The target is RNaseH, or possibly a single domain of it. Its site consists of short helices and the loops beside them, and the binder is an antibody Fv with a heavy and a light chain.

Target sequence: MSKQRTLTMRDRQVLAQRWEAGDGAVNIAVELGFSPAAIYQELKRGSTGELDQNKRLKYDPEKGQAVYQANLRNRGRRPAARK

Starting design: VH: QVQLQQSGAEVKKPGESLKISCEASGYSSTYDFIGWVRQMPGKGLEWMGIILIDYDRIRYSPPFQGQVTITADRSITTAYLEWSSLKASDTAMYYCARNPHPKDEVGSDPWGQGTLVTVSS VL: DIQMTQSPDSLAVSLGERATINCESSQTISFDEYQLKLLAWYQQKPGQPPKLLISWGSTRASGVPDRFSGSGSGTSFTLTISSLQAEDVAVYYCQQFGGTSYTFGQGTRLEIK

This is the structural model for those sequences.
């Protein structure tokens, strides 16, 4: 089975809670049923750019979902050519 | 200072069941992971699966899904690997290994000493 | 899932010379924003369990000599032994932690030339 499910908003909320608590992405990935790479990609999507109390990039689940959805819409769209 | 002690070598016949153990001693954390690795004679390392002992969360490598069962008893910090019906092709060395800390989960350390399982008529 | 391919399958190197073992992943397992490489290297001597050498792609495990180093990014990773010692004769494995299965490379046998 090579298909992966996509993160739901509930998954993103769990990720946010565990990440703020200091949990590692590998542990969170096992808990949520995703690969560690998928979790780090999601952390990047939702990164606020500010450090949290654990001195890691803070994750915002609403931003993560919004960025993911925007990326889906742009996947089939080509930028207008410049002349 | 964490040590992993595996149960002793096993000689079994095809069709028999088997449960081998990996006991962690020393420091442990809320997110202790125990992974199982198979090494068939003269072959490389094969990752079989992992268990998060405190939460009973299990992930199998696809070739091993449905072929073995990984369980744990958190009261004694012990992980288990179980076959309901052994095959000759299960003959191998089986290692357990632990990730040291939630934030440092890349790489397994320490490793158990291994449990040799021989399945033959 | 992520496949790991090591090269070479075997390697003979003279004492004191540099040994280089490569590992390539089928997908990227580095995340530069976090300075993370989801890859480890192991040494296995005959009759022994594997021993962790390098975590996070480049961090030496406790007690591992300075001659061992890890580098790489993206899909391509390297284990280097800067001055081979007799006790370094072993099989070396990489392992990825980016996928849902944490697969190993097939192994590289290192011998003294």

Numbering runs sequentially along each chain. Binder residues are marked heavy or light, and all others are the target's. Every structure and change in binding here comes from computer prediction, with nothing measured at the bench. Each mutant is built on and compared with the baseline, the best design so far. Initially that is the starting design, which the modelling cannot place reliably on the target.

What happens if we combine light Tyr34Phe, Leu38Phe and Phe97Val? Binding is predicted to stay about the same. These edits remove a hydroxyl and resize two hydrophobic side chains, but the antibody still has no dependable position, so there are no contacts to compare.

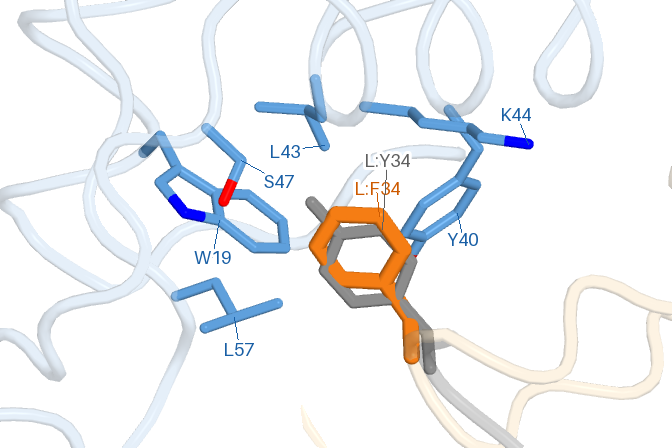
Light Tyr34Phe near the target's Trp19, Tyr40 and Lys44, with the old side chain gray, the new one orange and target residues blue. Each close-up shows one of several predicted models, with close polar atoms joined by dashes; the text follows the consensus of the predictions, so the two can differ.

What about heavy Tyr55Asp with light Gly98Asn and Tyr102Asn? This mutant is expected to be a weaker binder. Two aromatic rings and a flexible glycine give way to small polar residues, but with neither design reliably placed, the cause stays unknown.

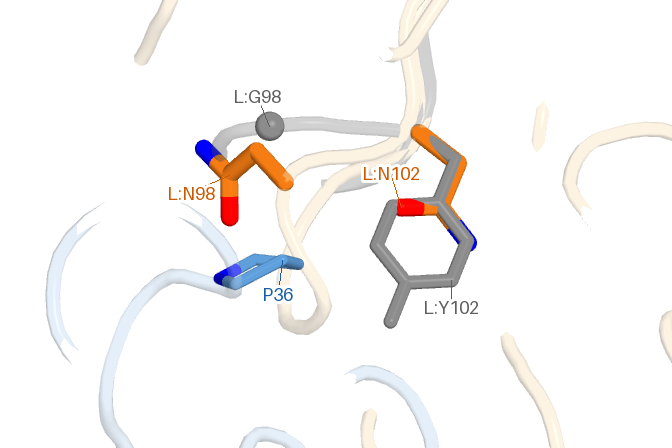
Light Gly98Asn and Tyr102Asn with the target's Pro36.

How do heavy Glu105His, light Glu33Asp and light Gly99Gln fare together? They are predicted to weaken binding. Again there is no trustworthy interface to explain why, and the starting design remains the baseline.

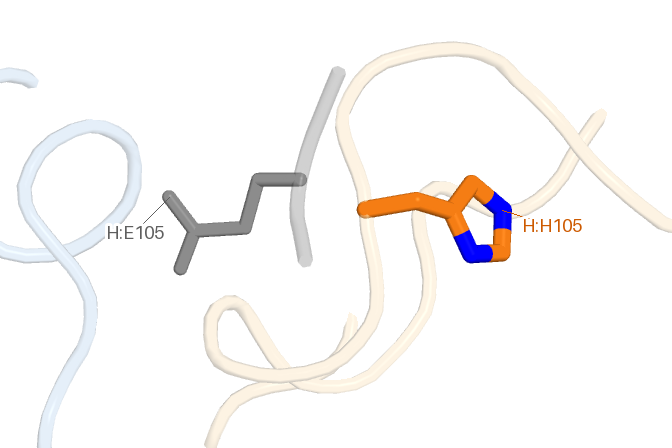
Heavy Glu105His, with no target residue close enough to draw.

What comes of heavy Phe33Ser and Asn99Leu? The pair is predicted to strengthen binding, and both edits enter the baseline. A defined binding position now emerges, with heavy Ser33 in CDR-H1 grazing Asn27 and heavy Leu99 in CDR-H3 grazing Val26. Polar meets polar and hydrophobic meets hydrophobic, but such faint contacts hardly explain the gain. Removing the bulky ring may let the antibody settle, though neither edit is tested alone.

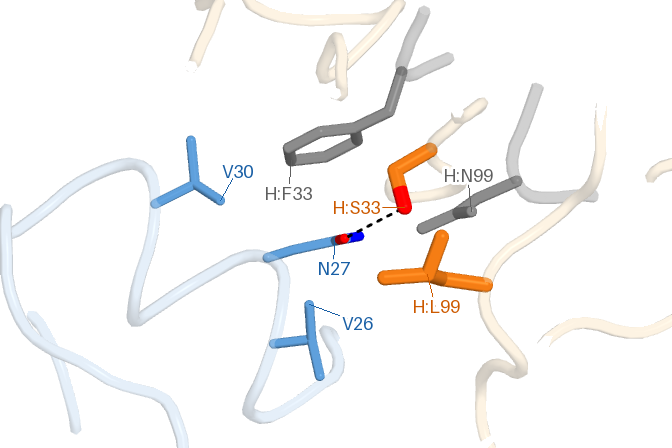
Heavy Phe33Ser and Asn99Leu beside the target's Val26, Asn27 and Val30.

Where do heavy His101Arg and light Tyr34Gln take us? Predicted binding is essentially unchanged, so the baseline stays. The histidine lies against the loop from Gly22 to Gly24 and hydrogen-bonds to its backbone, whereas the arginine finds no lasting partner. The glutamine rests on Lys44 as the tyrosine does. The contacts do not reveal why losing those bonds costs so little.

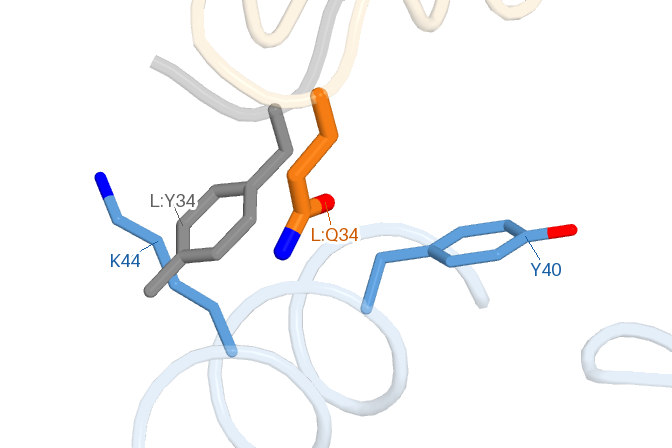
Light Tyr34Gln with the target's Tyr40 and Lys44.

Suppose we pair heavy Leu52Phe with light Phe97Asp? The result is expected to be a much weaker binder. In the baseline, heavy Leu52 in CDR-H2 sits against Asn27 and Val30, and light Phe97 in CDR-L3 just reaches Pro36. The mutant can no longer be placed reliably. Crowding by the new ring or burial of the new charge could be responsible.

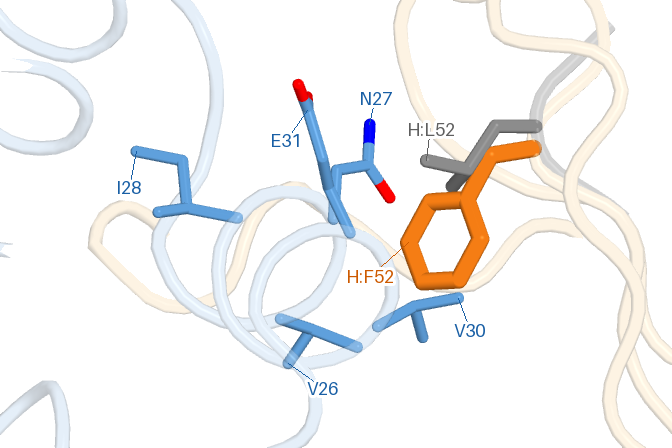
Heavy Leu52Phe among the target's Asn27, Val30 and Glu31.

What does light Leu38Arg do by itself? It is predicted to weaken binding sharply. This CDR-L1 leucine leans on Tyr40, and with arginine in its place the antibody loses its defined position. A long, charged side chain probably fits poorly into this hydrophobic contact.

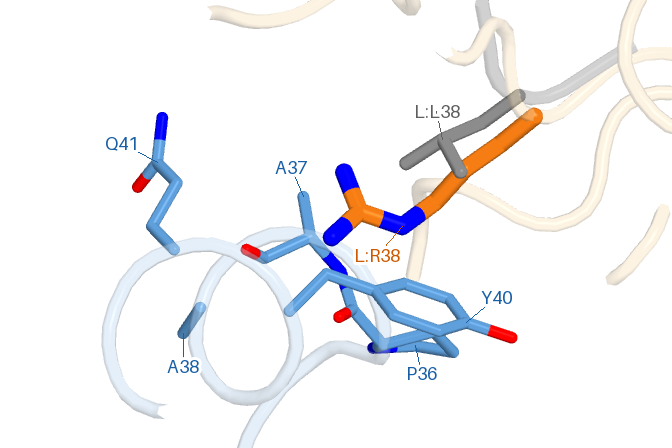
Light Leu38Arg near the target's Pro36, Ala37 and Tyr40.

And heavy Leu52Gln together with light Phe31Tyr? We get what is expected to be a weaker binder, without a dependable interface. The leucine's contact with Asn27 and Val30 and the phenylalanine's with Ala37 and Gln41 may both prefer nonpolar side chains. Each edit adds a polar group, so we cannot single one out.

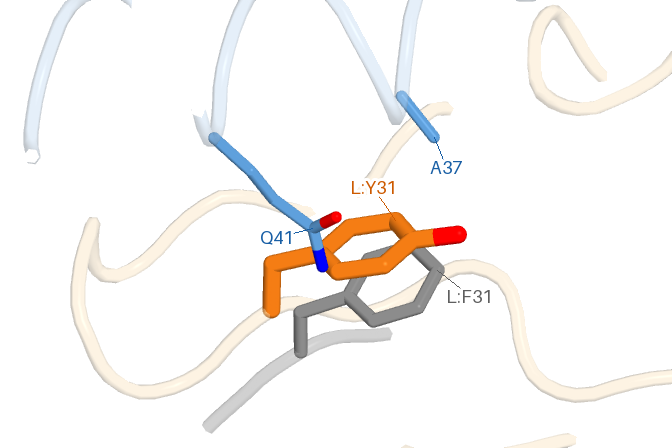
Light Phe31Tyr with the target's Ala37 and Gln41.

How does CDR-H3 respond to heavy Lys103Arg and Glu105Pro? These edits are predicted to strengthen binding and are carried forward. Neither original residue holds the target steadily. The arginine reaches Gly22 and hydrogen-bonds to the backbone there and at Ala21, while the proline makes no steady contact but may stiffen the loop. Heavy Pro102 also settles against Gly24, and heavy Tyr31 lets go of Asp23 and Asn27. Either edit could underlie the gain.

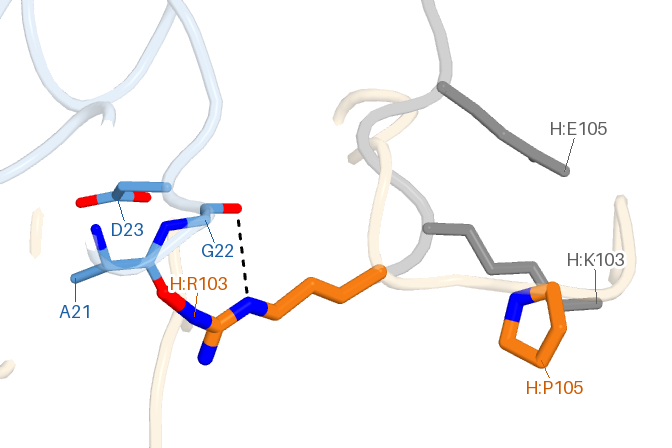
Heavy Lys103Arg and Glu105Pro with the target's Ala21, Gly22 and Asp23.

What if the only edit is heavy His101Tyr? This mutant is expected to be a stronger binder and becomes the baseline. The histidine's hydrogen bonds to Asp23 and the Gly24 backbone give way to tyrosine resting on Gly24. Light Trp56 meets Val26, while heavy Ile50, Pro102 and Arg103 each give up a contact. A broad ring may suit the exposed surface of a glycine, although the contacts account for the gain only in part.

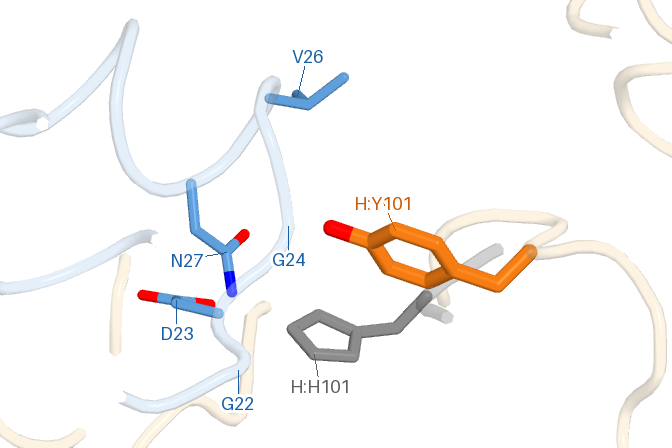
Heavy His101Tyr beside the target's Asp23, Gly24 and Val26.

What follows from heavy Leu52Pro with Leu99Met? Binding is predicted to weaken greatly. Heavy Leu52 covers Asn27, Val30 and Glu31 and heavy Leu99 touches Val26, but the mutant has no reliable placement. Proline may distort CDR-H2, or the longer methionine may fit badly.

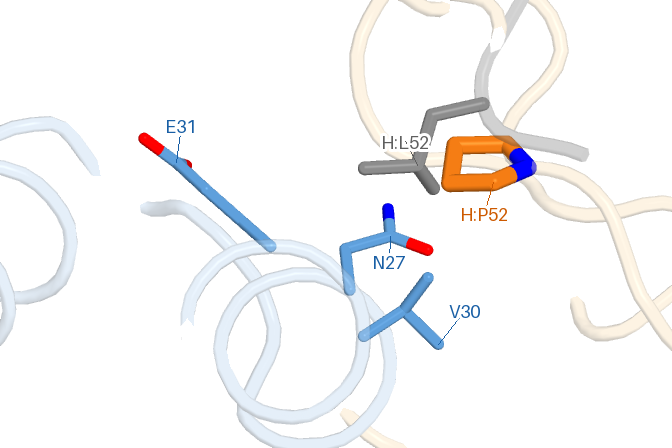
Heavy Leu52Pro with the target's Asn27, Val30 and Glu31.

How about light Leu38Ser alone? It is expected to make a far weaker binder. The leucine now spans Pro36 and Tyr40, and with serine the antibody cannot be confidently positioned. Taken with the arginine result, this suggests a need for hydrophobic bulk. The earlier phenylalanine tells us little, since that design had no defined interface to lose.

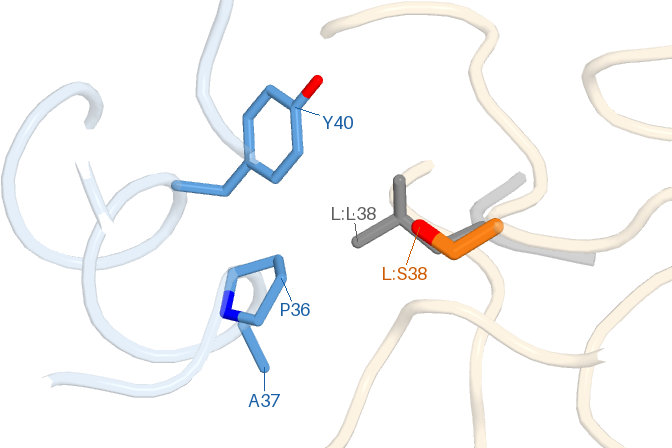
Light Leu38Ser near the target's Pro36, Ala37 and Tyr40.

What is the effect of heavy Arg59Lys, which keeps the positive charge? It is predicted to weaken binding severely. The arginine, in CDR-H2, lies against Gly33 and hydrogen-bonds to the backbone of Ala29 and Phe34, while the lysine holds nothing steadily. Heavy Ile50 regains Val30, but heavy Leu99 loses Val26. Charge alone seems insufficient: arginine's flat guanidinium group can reach several carbonyls at the end of a helix in a way that lysine's amine cannot.

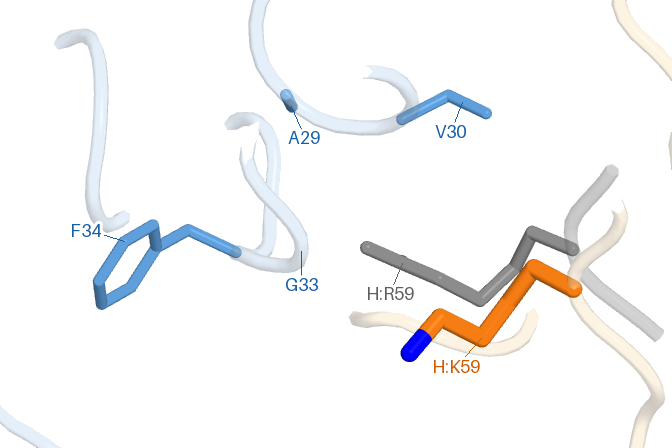
Heavy Arg59Lys with the target's Ala29, Gly33 and Phe34.

What do heavy Tyr31Arg, light Leu36Val and light Gly98Val do together? They are predicted to strengthen binding, and all three join the baseline. The arginine gives up the tyrosine's contact with Asp23, light Val36 stays on Tyr40, and light Val98 keeps the glycine's backbone hydrogen bond with Ala37.

Elsewhere, heavy Ile50 meets Val30, heavy Tyr55 meets Glu31 and heavy Arg59 bonds to the Gly33 backbone. Heavy Leu99 leaves Val26, heavy Tyr101 leaves Gly24 and light Leu38 leaves Pro36. The gain may reflect a resettling toward CDR-H2, which we cannot credit to any one edit.

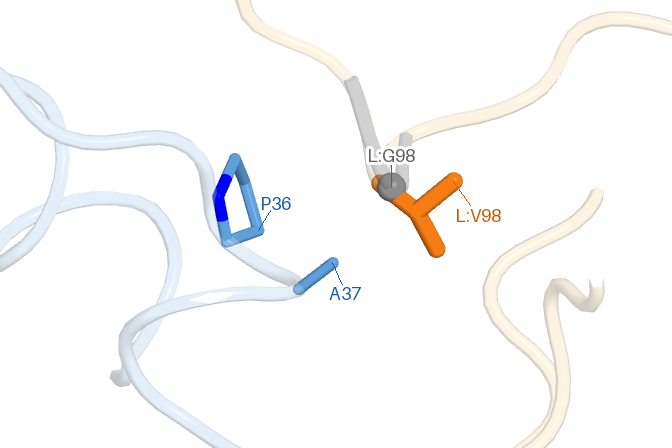
Light Gly98Val beside the target's Pro36 and Ala37.

What happens with larger side chains, light Phe31Trp and Val98Tyr? This is expected to be a much weaker binder. The phenylalanine touches Ala37 and Tyr40, whereas the tryptophan touches Tyr40 and Gln41. The tyrosine keeps the backbone bond with Ala37 and also presses against it, and heavy Arg59 gains a bond to the Phe34 backbone. These contacts do not explain so large a loss, though the two rings may crowd the helix.

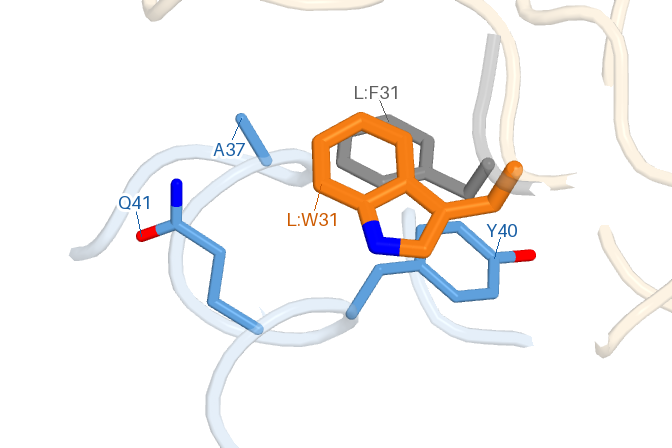
Light Phe31Trp with the target's Ala37, Tyr40 and Gln41.

And if heavy Arg59Lys accompanies light Phe31Met? The combination is predicted to weaken binding. Methionine preserves the phenylalanine's contacts with Ala37 and Tyr40, but lysine loses the arginine's hold on Gly33. Given its effect alone, the lysine is the likelier cause.

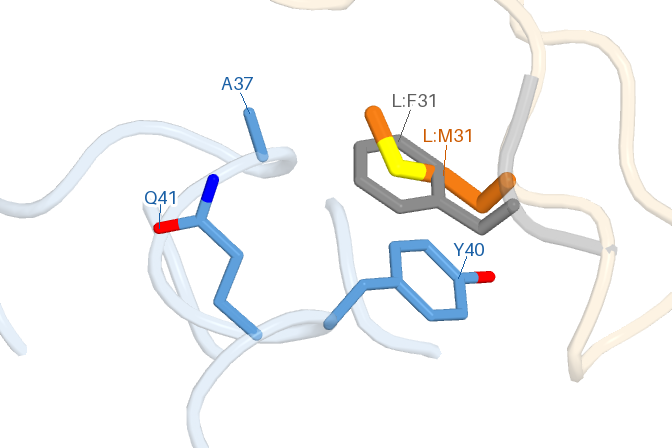
Light Phe31Met with the target's Ala37, Tyr40 and Gln41.

The best design overall therefore carries heavy Tyr31Arg, Phe33Ser, Asn99Leu, His101Tyr, Lys103Arg and Glu105Pro, with light Leu36Val and Gly98Val. It is expected to be a far stronger binder than the starting design, although its modelled interface earns only moderate confidence.

Final design: VH: QVQLQQSGAEVKKPGESLKISCEASGYSSTRDSIGWVRQMPGKGLEWMGIILIDYDRIRYSPPFQGQVTITADRSITTAYLEWSSLKASDTAMYYCARLPYPRDPVGSDPWGQGTLVTVSS VL: DIQMTQSPDSLAVSLGERATINCESSQTISFDEYQVKLLAWYQQKPGQPPKLLISWGSTRASGVPDRFSGSGSGTSFTLTISSLQAEDVAVYYCQQFVGTSYTFGQGTRLEIK

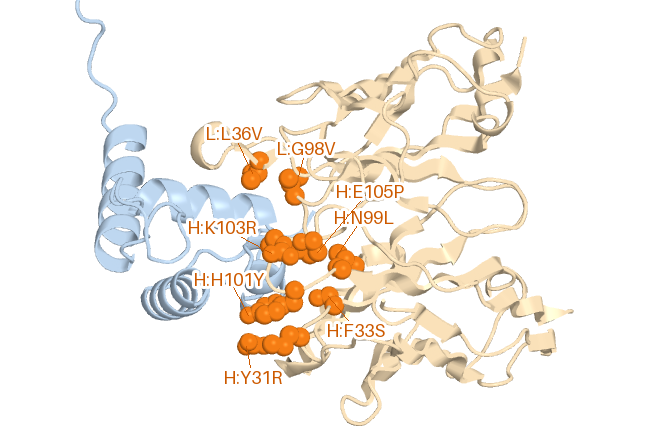
The whole final complex, with the target pale blue, the binder pale orange and side chains that differ from the start as orange spheres.

So what does this target want? The predictions favor hydrophobic cover on Tyr40, supplied by light Phe31, Tyr34, Val36 and Leu38, and on Val30, supplied chiefly by heavy Ile50 and Leu52. They favor well-placed polar groups around these patches: heavy Arg59 at the Gly33 backbone, heavy Tyr101 at Asp23 and the small heavy Ser33 at Asn27. The final model also has heavy Asp104 bonding to Tyr40 and the backbone of Ala25 and Val26, light Glu33 forming a salt bridge with Lys44, and light Tyr102 lying on Val26 and Pro36, though no mutant isolates their contributions.

The clearest things to avoid are a charged or small polar residue at light 38 and lysine at heavy 59. More tentatively, since these edits come only in combinations, the predictions favor keeping leucine at heavy 52 and not enlarging light 31 and 98 together.